Researcher: The target is a DUF3768 domain-containing protein from Alphaproteobacteria, possibly just one domain of it.

Target sequence: MLTTVPDVDRTRALNDILRRSLSGGLLMLTAGVIALGRERQQTILDAIAVYDDFTPDNDPRGEHDFGALEVAGERVFFKIDYYDRAMTGHSPDPADSSITTRMLTVMLAGEY

Starting nanobody, numbered sequentially along the chain: EVQLVESGGGLVQAGGSLRLSCVASGIGASTYNMAWYRQPPGNERDWVATITVLNTAYADSVKGRFTVSRDNAKNTLYLQMNSLEPEDTATYYCWDFNNKIWGQGTLVTVSS

A model of the two together, with the target as the first chain:
């Protein structure tokens, strides 16, 4: 049985790039976030870009792949999912951007 | 319930073009977070393109030749396919990430 050790530092770095700059992956806004309108959407995205409230309790794997914040009058969650290149299942290695499609989803708390 | 109906498939010569449509209908229908997949004869379903609120992504095999777009007012997703090749022959399906539903598919046949 082969076991691989996840490269958490690399996975976190790729997630931070996507969160901060919206590059290296796809951005999906849920219906509730879309309904808020472009100005509040941008306020939410700006707040997510500078979000730094990752703690051992809320980010136990250190991947920076989930967060919750109060912004634009809403409680907002974001998450990053790792898909294989075919978008049919989980990536075989989230630390390898060449075989991973990274998707950042931004949602209202009531949509989670 | 949401339904997705693809259309626009047919027989086309290599080097030609087709435009596929996917109309989303029913309560809760939207085209904000959608994808195109294709299933070549006798093969598994392959990812083709994804469109979200802010960005798009394409499989390497279609990049530069295919363009995904949408008209949210008509709840319609499009796939413009240019420079078609025989290996593009497949049944093309649309997928709705929010409602987790597939369309019935539209057949594209590219002859040499």
């Amino acid at each position: 049985m082969l076991t691989t050790v996840p490269d958490v530092d690399r996975t976190r770095a790729l997630n931070d790039i996507l969160r901060r700059s919206l590059s290296g992956g796809l951005l999906m806004l849920t219906a509730g976030v879309i309904a808020l309108g472009r100005e509040r959407q941008q306020t939410i995205l700006d707040a997510i870009a500078v979000y730094d409230d990752f703690t051992p309790d809320n980010d136990p794997r250190g991947e920076h792949d989930f967060g919750a914040l109060e912004v634009a009058g809403e409680r907002v969650f974001f998450k990053i999912d790792y898909y294989d290149r075919a978008m049919t299942g989980h990536s075989p290695d989230p630390a390898d951007s060449s075989i991973t499609t990274r998707m950042l989803t931004v949602m209202l708390a009531g949509e989670y | 319930e949401v339904q997705l109906v693809e259309s626009g498939g047919g027989l086309v010569q290599a080097g030609g073009s087709l435009r596929l449509s996917c109309v989303a209908s029913g309560i809760g229908a939207s085209t904000y977070n959608m994808a195109w997949y294709r299933q070549p004869p006798g093969n598994e379903r392959d990812w083709v393109a994804t469109i979200t609120v802010l960005n798009t992504a394409y499989a390497d095999s279609v990049k530069g030749r295919f363009t995904v777009s949408r008209d949210n007012a008509k709840n319609t997703l499009y796939l413009q396919m240019n420079s078609l090749e025989p290996e593009d022959t497949a049944t093309y399906y649309c997928w709705d990430f929010n409602n987790k539903i597939w369309g019935q598919g539209t057949l594209v046949t590219v002859s040499s």

All structures and binding effects here are computed, not measured.

In the first round, is predicted binding lower or higher after A57E+N99G?

Modeller: Lower, and the variant cannot be placed reliably on the target. The binder's Ala57, in CDR2, rests against target Leu26, while Asn99 in CDR3 has no lasting contact. A charged glutamate may suit that leucine poorly, though glycine could also loosen CDR3. The starting design remains the current lead.

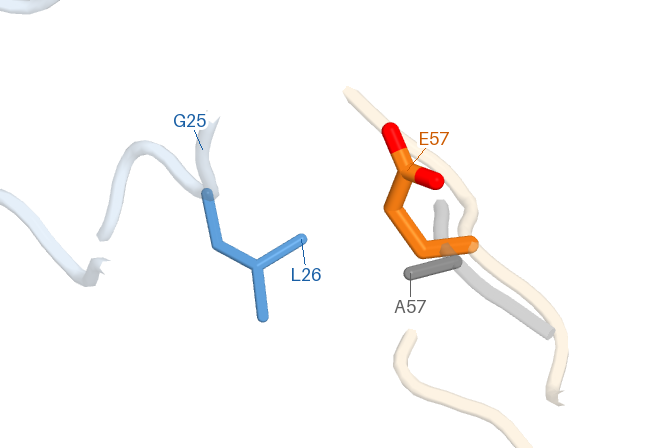
A57E beside target Gly25 and Leu26, with the old side chain gray, the new one orange and target residues blue. Here and below, any dashes link polar atoms that lie close in one sampled model; the text goes by what most predictions agree on, which may be fewer bonds.

Researcher: Is the binder predicted to attach better after T50I+V53I+F97L?

Modeller: No, less well, with no dependable binding mode. In the lead, Thr50 meets target Leu26, Val53 meets target Leu29 and Ile34, and Phe97 lies against target Met28, Met87 and Met103. All the replacements are hydrophobic, so greasiness alone seems insufficient. The isoleucines may crowd their sites, or leucine may cover the methionines less well than a ring.

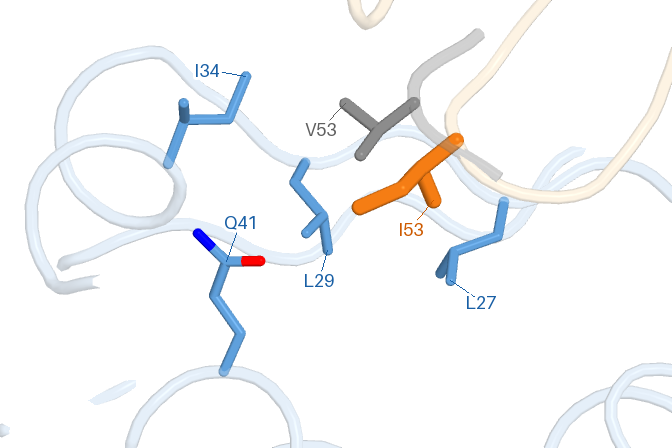
V53I with target Leu27, Leu29, Ile34 and Gln41.

Researcher: What is the expected affinity change for Y32F+N33P+N98D?

Modeller: A large decrease, and the pose becomes uncertain. In CDR1, Tyr32 leans on target Ile34, and Asn33 contacts target Met28 while hydrogen bonding to the backbone of target Leu29. The binder's Asn98 only grazes that methionine. Proline cannot donate a hydrogen bond and constrains the loop, making it a plausible but unproven cause.

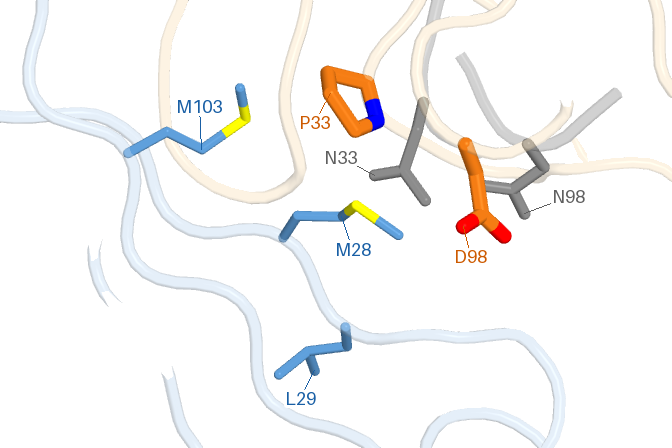
N33P and N98D near target Met28, Leu29 and Met103.

Researcher: Does Y32I+T50N lower or raise predicted binding?

Modeller: It lowers it greatly, leaving no trustworthy pose. Isoleucine removes the ring that meets target Ile34, and asparagine puts a polar amide where threonine offers a methyl group near target Leu26. Either could spoil a nonpolar contact.

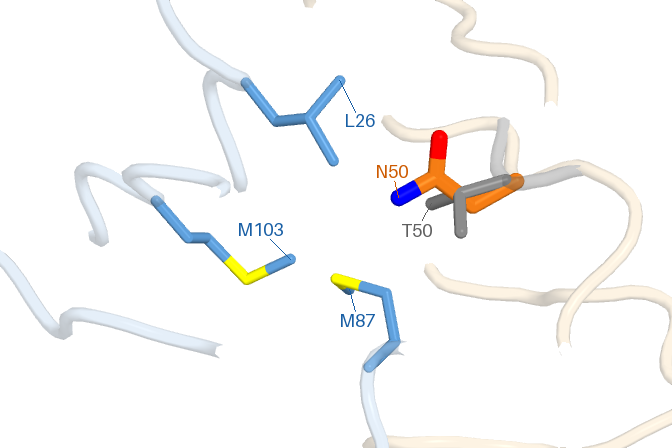
T50N overlaid on the lead's pose, with target Leu26, Met87 and Met103.

Researcher: With A57G+N98D, should the binder attach better than before?

Modeller: Yes, it is predicted to attach better, and this becomes the current lead. Both sites actually lose contact: Gly57 only brushes target Leu26, and Asp98 no longer grazes target Met28. The gains appear elsewhere in CDR2, where Leu54 now reaches target Leu29 and Leu45, and Asn55 settles against target Leu27. Glycine may let the loop seat more closely, though its effect cannot be separated from the aspartate's.

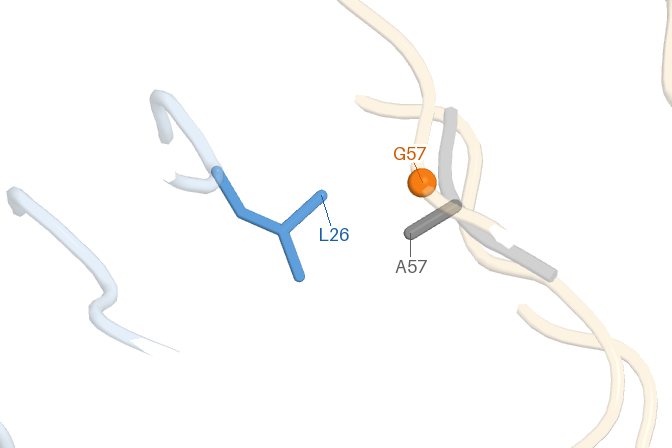
A57G next to target Leu26.

Researcher: What affinity change is expected from N33I+T50G+F97S?

Modeller: A steep decrease, with no reliable pose. Isoleucine cannot make Asn33's side-chain hydrogen bond, glycine removes the side chain facing target Leu26, and serine gives up the ring against target Met28 and Met103. Any of these losses could matter.

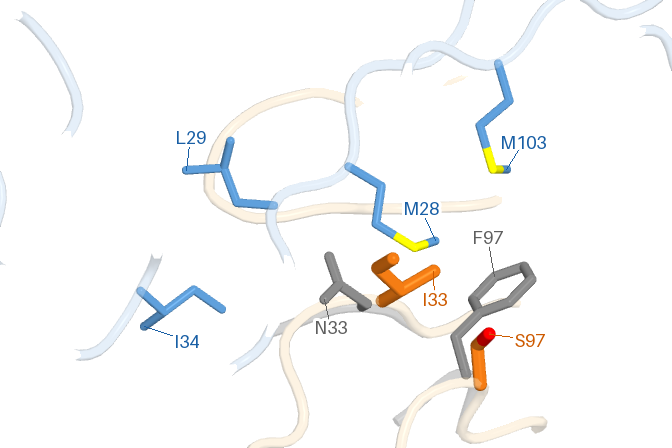
N33I and F97S overlaid on the lead's pose, with target Met28, Leu29, Ile34 and Met103.

Researcher: Is modelled binding lower or higher after T31V+T56I+F97W?

Modeller: Much higher, so all three substitutions join the current lead. Where Phe97 touches target Met28 and Met103, Trp97 also reaches Tyr83 and Met87. Flexible methionine side chains mould well around a broad aromatic ring, which seems to suit this patch. The binder's position 31 still has no stable contact, position 56 still just skims target Leu26, and Leu54 loses target Leu45. Tryptophan is the likeliest source of the gain, although no variant isolates it.

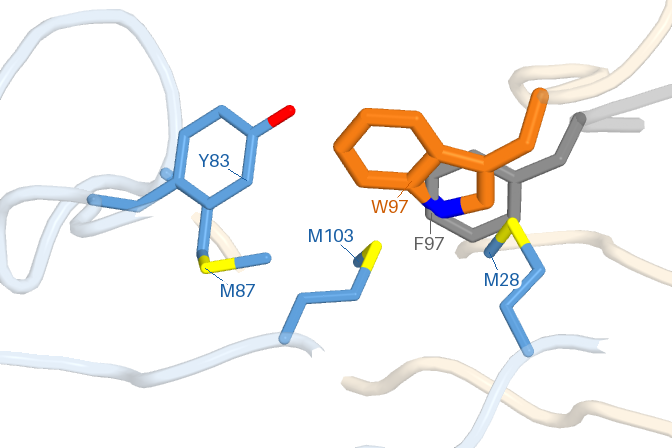
F97W among target Met28, Tyr83, Met87 and Met103.

Researcher: Does the binder attach better in the prediction after G57F?

Modeller: No, far less well. Phenylalanine makes fuller contact with target Leu26 than glycine does, but the binder's Thr50 loses that same leucine and Thr52 loses its packing against target Leu27. Framework Trp47 also loses its backbone hydrogen bond with target Ala86. The ring appears to wedge the surfaces apart, gaining a local contact at its neighbours' expense.

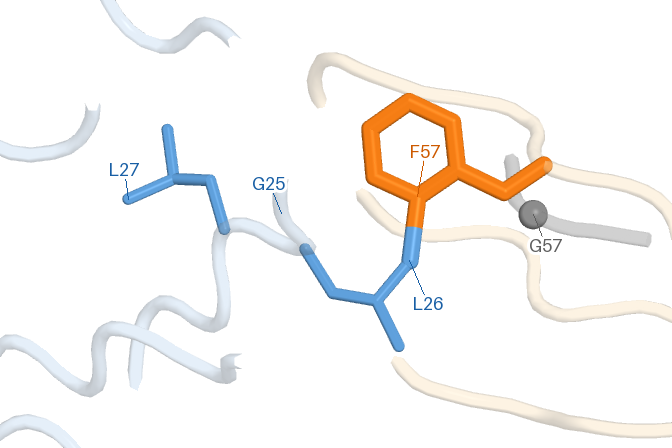
G57F alongside target Gly25, Leu26 and Leu27.

Researcher: What is the expected affinity change for N33M?

Modeller: A large decrease, and the binder has no well-defined position. Methionine might seem a good partner for target Met28, but it is longer than asparagine and lacks the amide for bonding to the backbone of target Leu29. Since this substitution comes alone, it points directly to Asn33, probably for both its fit and its hydrogen bond.

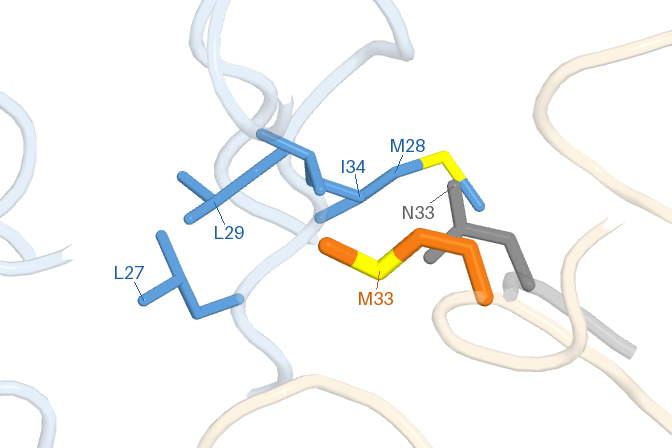
N33M with target Leu27, Met28, Leu29 and Ile34.

Researcher: Is predicted binding lower or higher with Y32W+N33S+T50F?

Modeller: Far lower, without a credible pose. Serine can hydrogen bond, but may be too short to reach the backbone of target Leu29 as Asn33 does. Meanwhile, bulkier side chains must fit beside target Ile34 and Leu26, so crowding is another possibility.

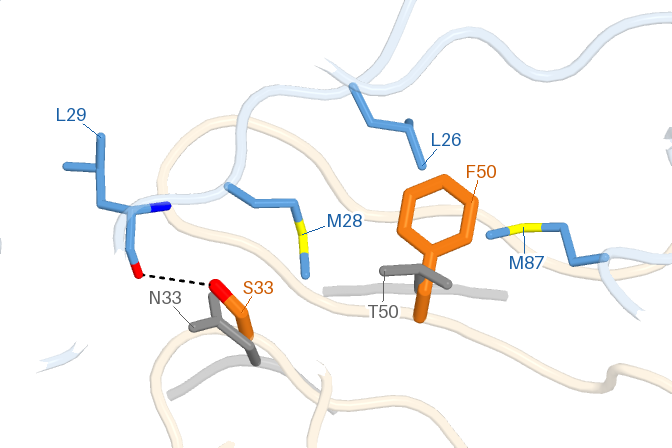
N33S and T50F near target Leu26, Met28, Leu29 and Met87.

Researcher: Would Y32W+N33Y+T50S make the binder attach better?

Modeller: No, it is predicted to attach much less well, and the pose is again unresolved. Tyrosine's hydroxyl sits much farther out than Asn33's amide, so it is unlikely to reproduce that hydrogen bond. Serine drops threonine's methyl beside target Leu26, and tryptophan enlarges the ring at target Ile34. Their separate effects are unknown.

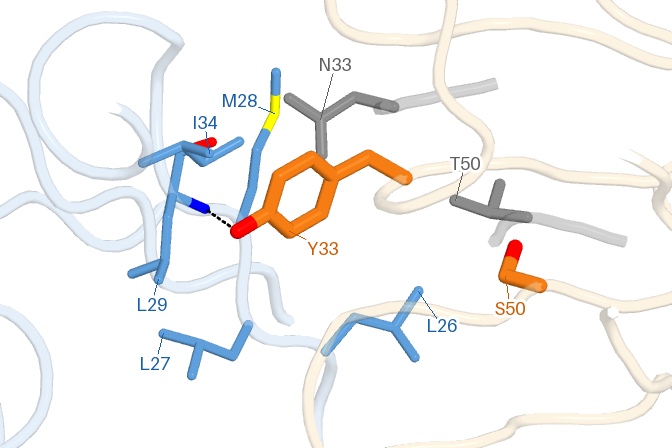
N33Y and T50S with target Leu26, Leu27, Met28, Leu29 and Ile34.

Researcher: What change in affinity is expected for L54Y?

Modeller: A large decrease. The binder's Leu54 nestles against target Leu27 and Leu29. Tyrosine keeps Leu27 and reaches the target's Leu22 and Leu45, but gives up Leu29. Its neighbours suffer too: Val53 loses target Leu29, and Asn55 stops packing against target Leu27. Reaching outlying leucines apparently does not repay a looser hold on the central strand.

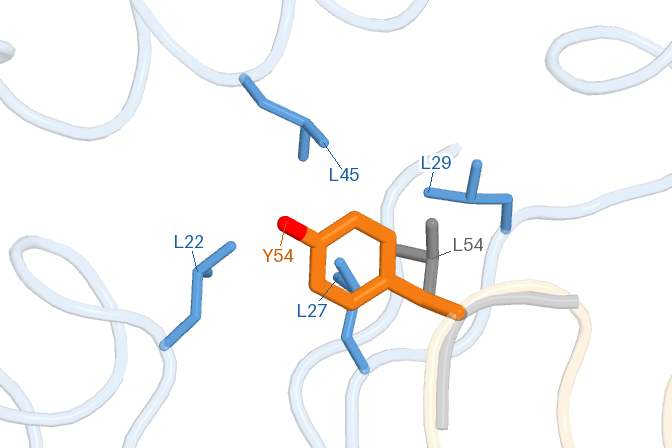
L54Y among target Leu22, Leu27, Leu29 and Leu45.

Researcher: Does predicted binding fall or rise after L54I+N55Q?

Modeller: It falls sharply, despite the conservative chemistry. Ile54 keeps target Leu27 but loses Leu29. Gln55 retains asparagine's hydrogen bonds to the backbone of target Gly25 and Leu27, and its contact with Leu26, but no longer nestles against Leu27. The binder's Val53 also loses target Leu29, and Trp47 its bond to target Ala86. Preserving CDR2's hydrogen bonds seems insufficient when altered branching and length disturb the fit.

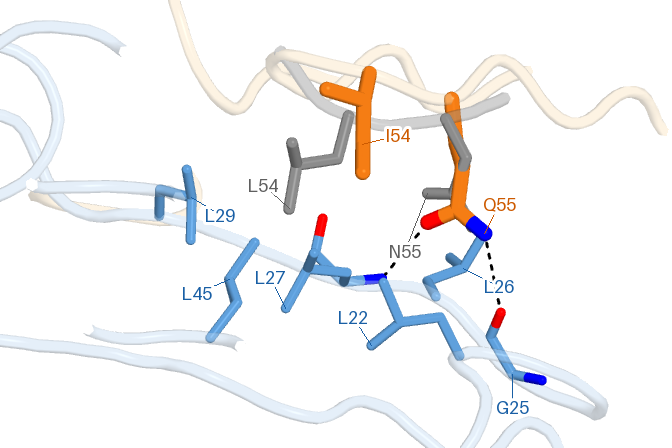
L54I and N55Q with target Gly25, Leu26, Leu27 and Leu29.

Researcher: Is the binder expected to attach better with Y32F+N55F?

Modeller: No, much less well, and no convincing pose emerges. Phe32 keeps a ring for target Ile34 and loses only the hydroxyl. Phe55 is the more drastic change, replacing a small amide at the backbone of target Gly25 and Leu27 with a bulky nonpolar ring. That makes it the stronger suspect, though Y32F is never tried alone.

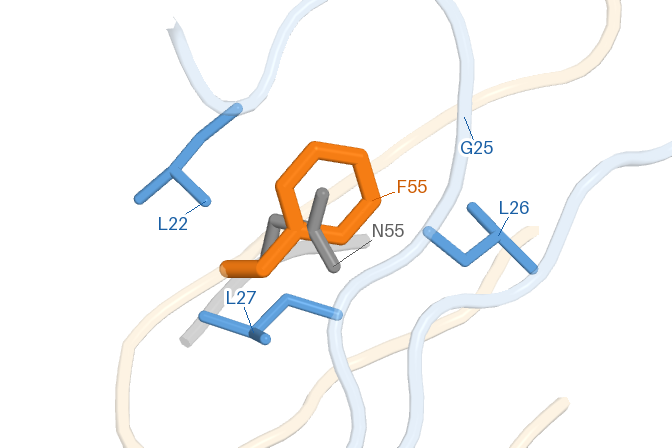
N55F near target Leu22, Gly25, Leu26 and Leu27.

Researcher: What is the expected affinity change for K100Q?

Modeller: An increase, and this becomes the current lead. Neither lysine nor glutamine at this CDR3 position has a persistent target contact, and the only shift elsewhere is that Asn55 stops touching target Leu26. The substitution removes a positive charge, but the contacts do not explain the gain.

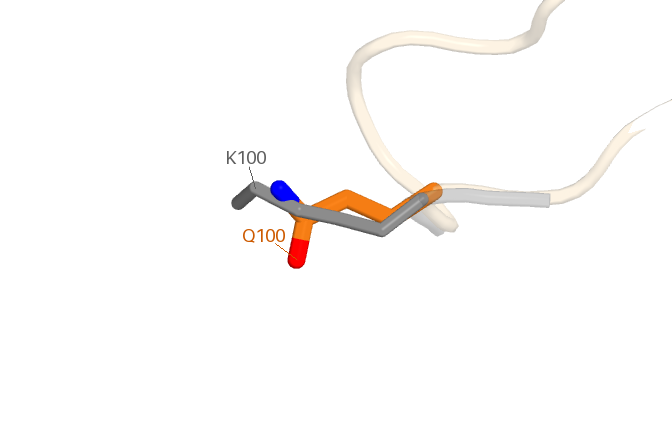
K100Q, with no target residue close enough to be drawn.

Researcher: Is computed binding lower or higher after N33R?

Modeller: Much lower, with no dependable pose. Arginine can donate hydrogen bonds, but it is long and charged, and Asn33 sits close against target Met28 and the backbone of Leu29. Together with N33M, this suggests the site needs a compact polar group with the right reach.

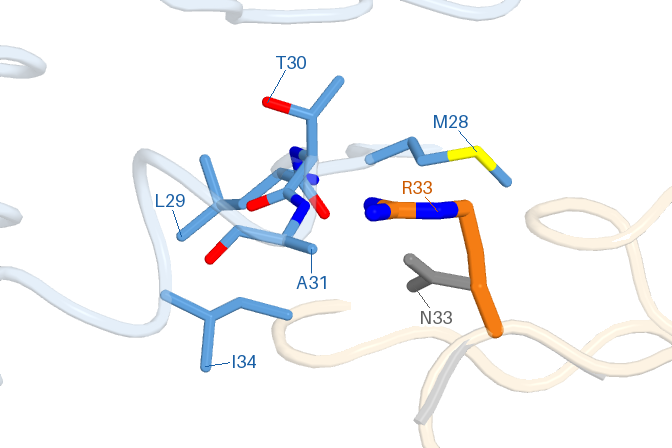
N33R overlaid on the lead's pose, with target Met28, Leu29, Thr30, Ala31 and Ile34.

Researcher: Which design is best overall?

Modeller: The one carrying T31V+T56I+A57G+F97W+N98D+K100Q. It is predicted to bind far better than the start, with a confidently modelled interface.

Final sequence: EVQLVESGGGLVQAGGSLRLSCVASGIGASVYNMAWYRQPPGNERDWVATITVLNIGYADSVKGRFTVSRDNAKNTLYLQMNSLEPEDTATYYCWDWDNQIWGQGTLVTVSS

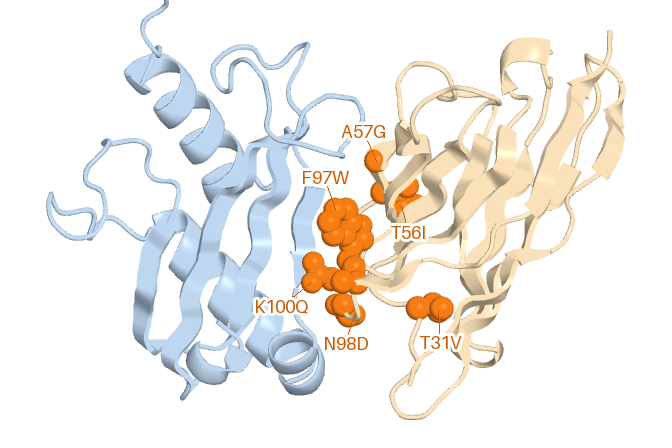
The whole final complex, with the target pale blue, the binder pale orange and side chains that differ from the start as orange spheres.

Researcher: What does this target want from a binder?

Modeller: The predictions favor a close fit along the target's hydrophobic stretch from Gly25 to Leu29, secured by hydrogen bonds to its backbone. The binder's Asn33, Thr52 and Asn55 supply those bonds, so small polar side chains belong there. Around them, Thr50 meets target Leu26, Val53 and Leu54 cover target Leu29, and Tyr32 lies against target Ile34. Every variant altering Tyr32 or Thr50 fares worse, though always alongside other substitutions.

At binder position 97, the predictions favor a broad aromatic, with tryptophan spanning target Met28, Tyr83, Met87 and Met103. The framework also takes part, although no round varies it: Tyr37 bonds to the backbone of target Met87, Trp47 lies against target Ala86 and Met87, and Asp60 forms a salt bridge with target Arg85.

The predictions argue against replacing Asn33, adding bulk at binder position 57, or reshaping Leu54 and Asn55. Here, a new contact is unlikely to help if it loosens CDR2's hold on the target strand.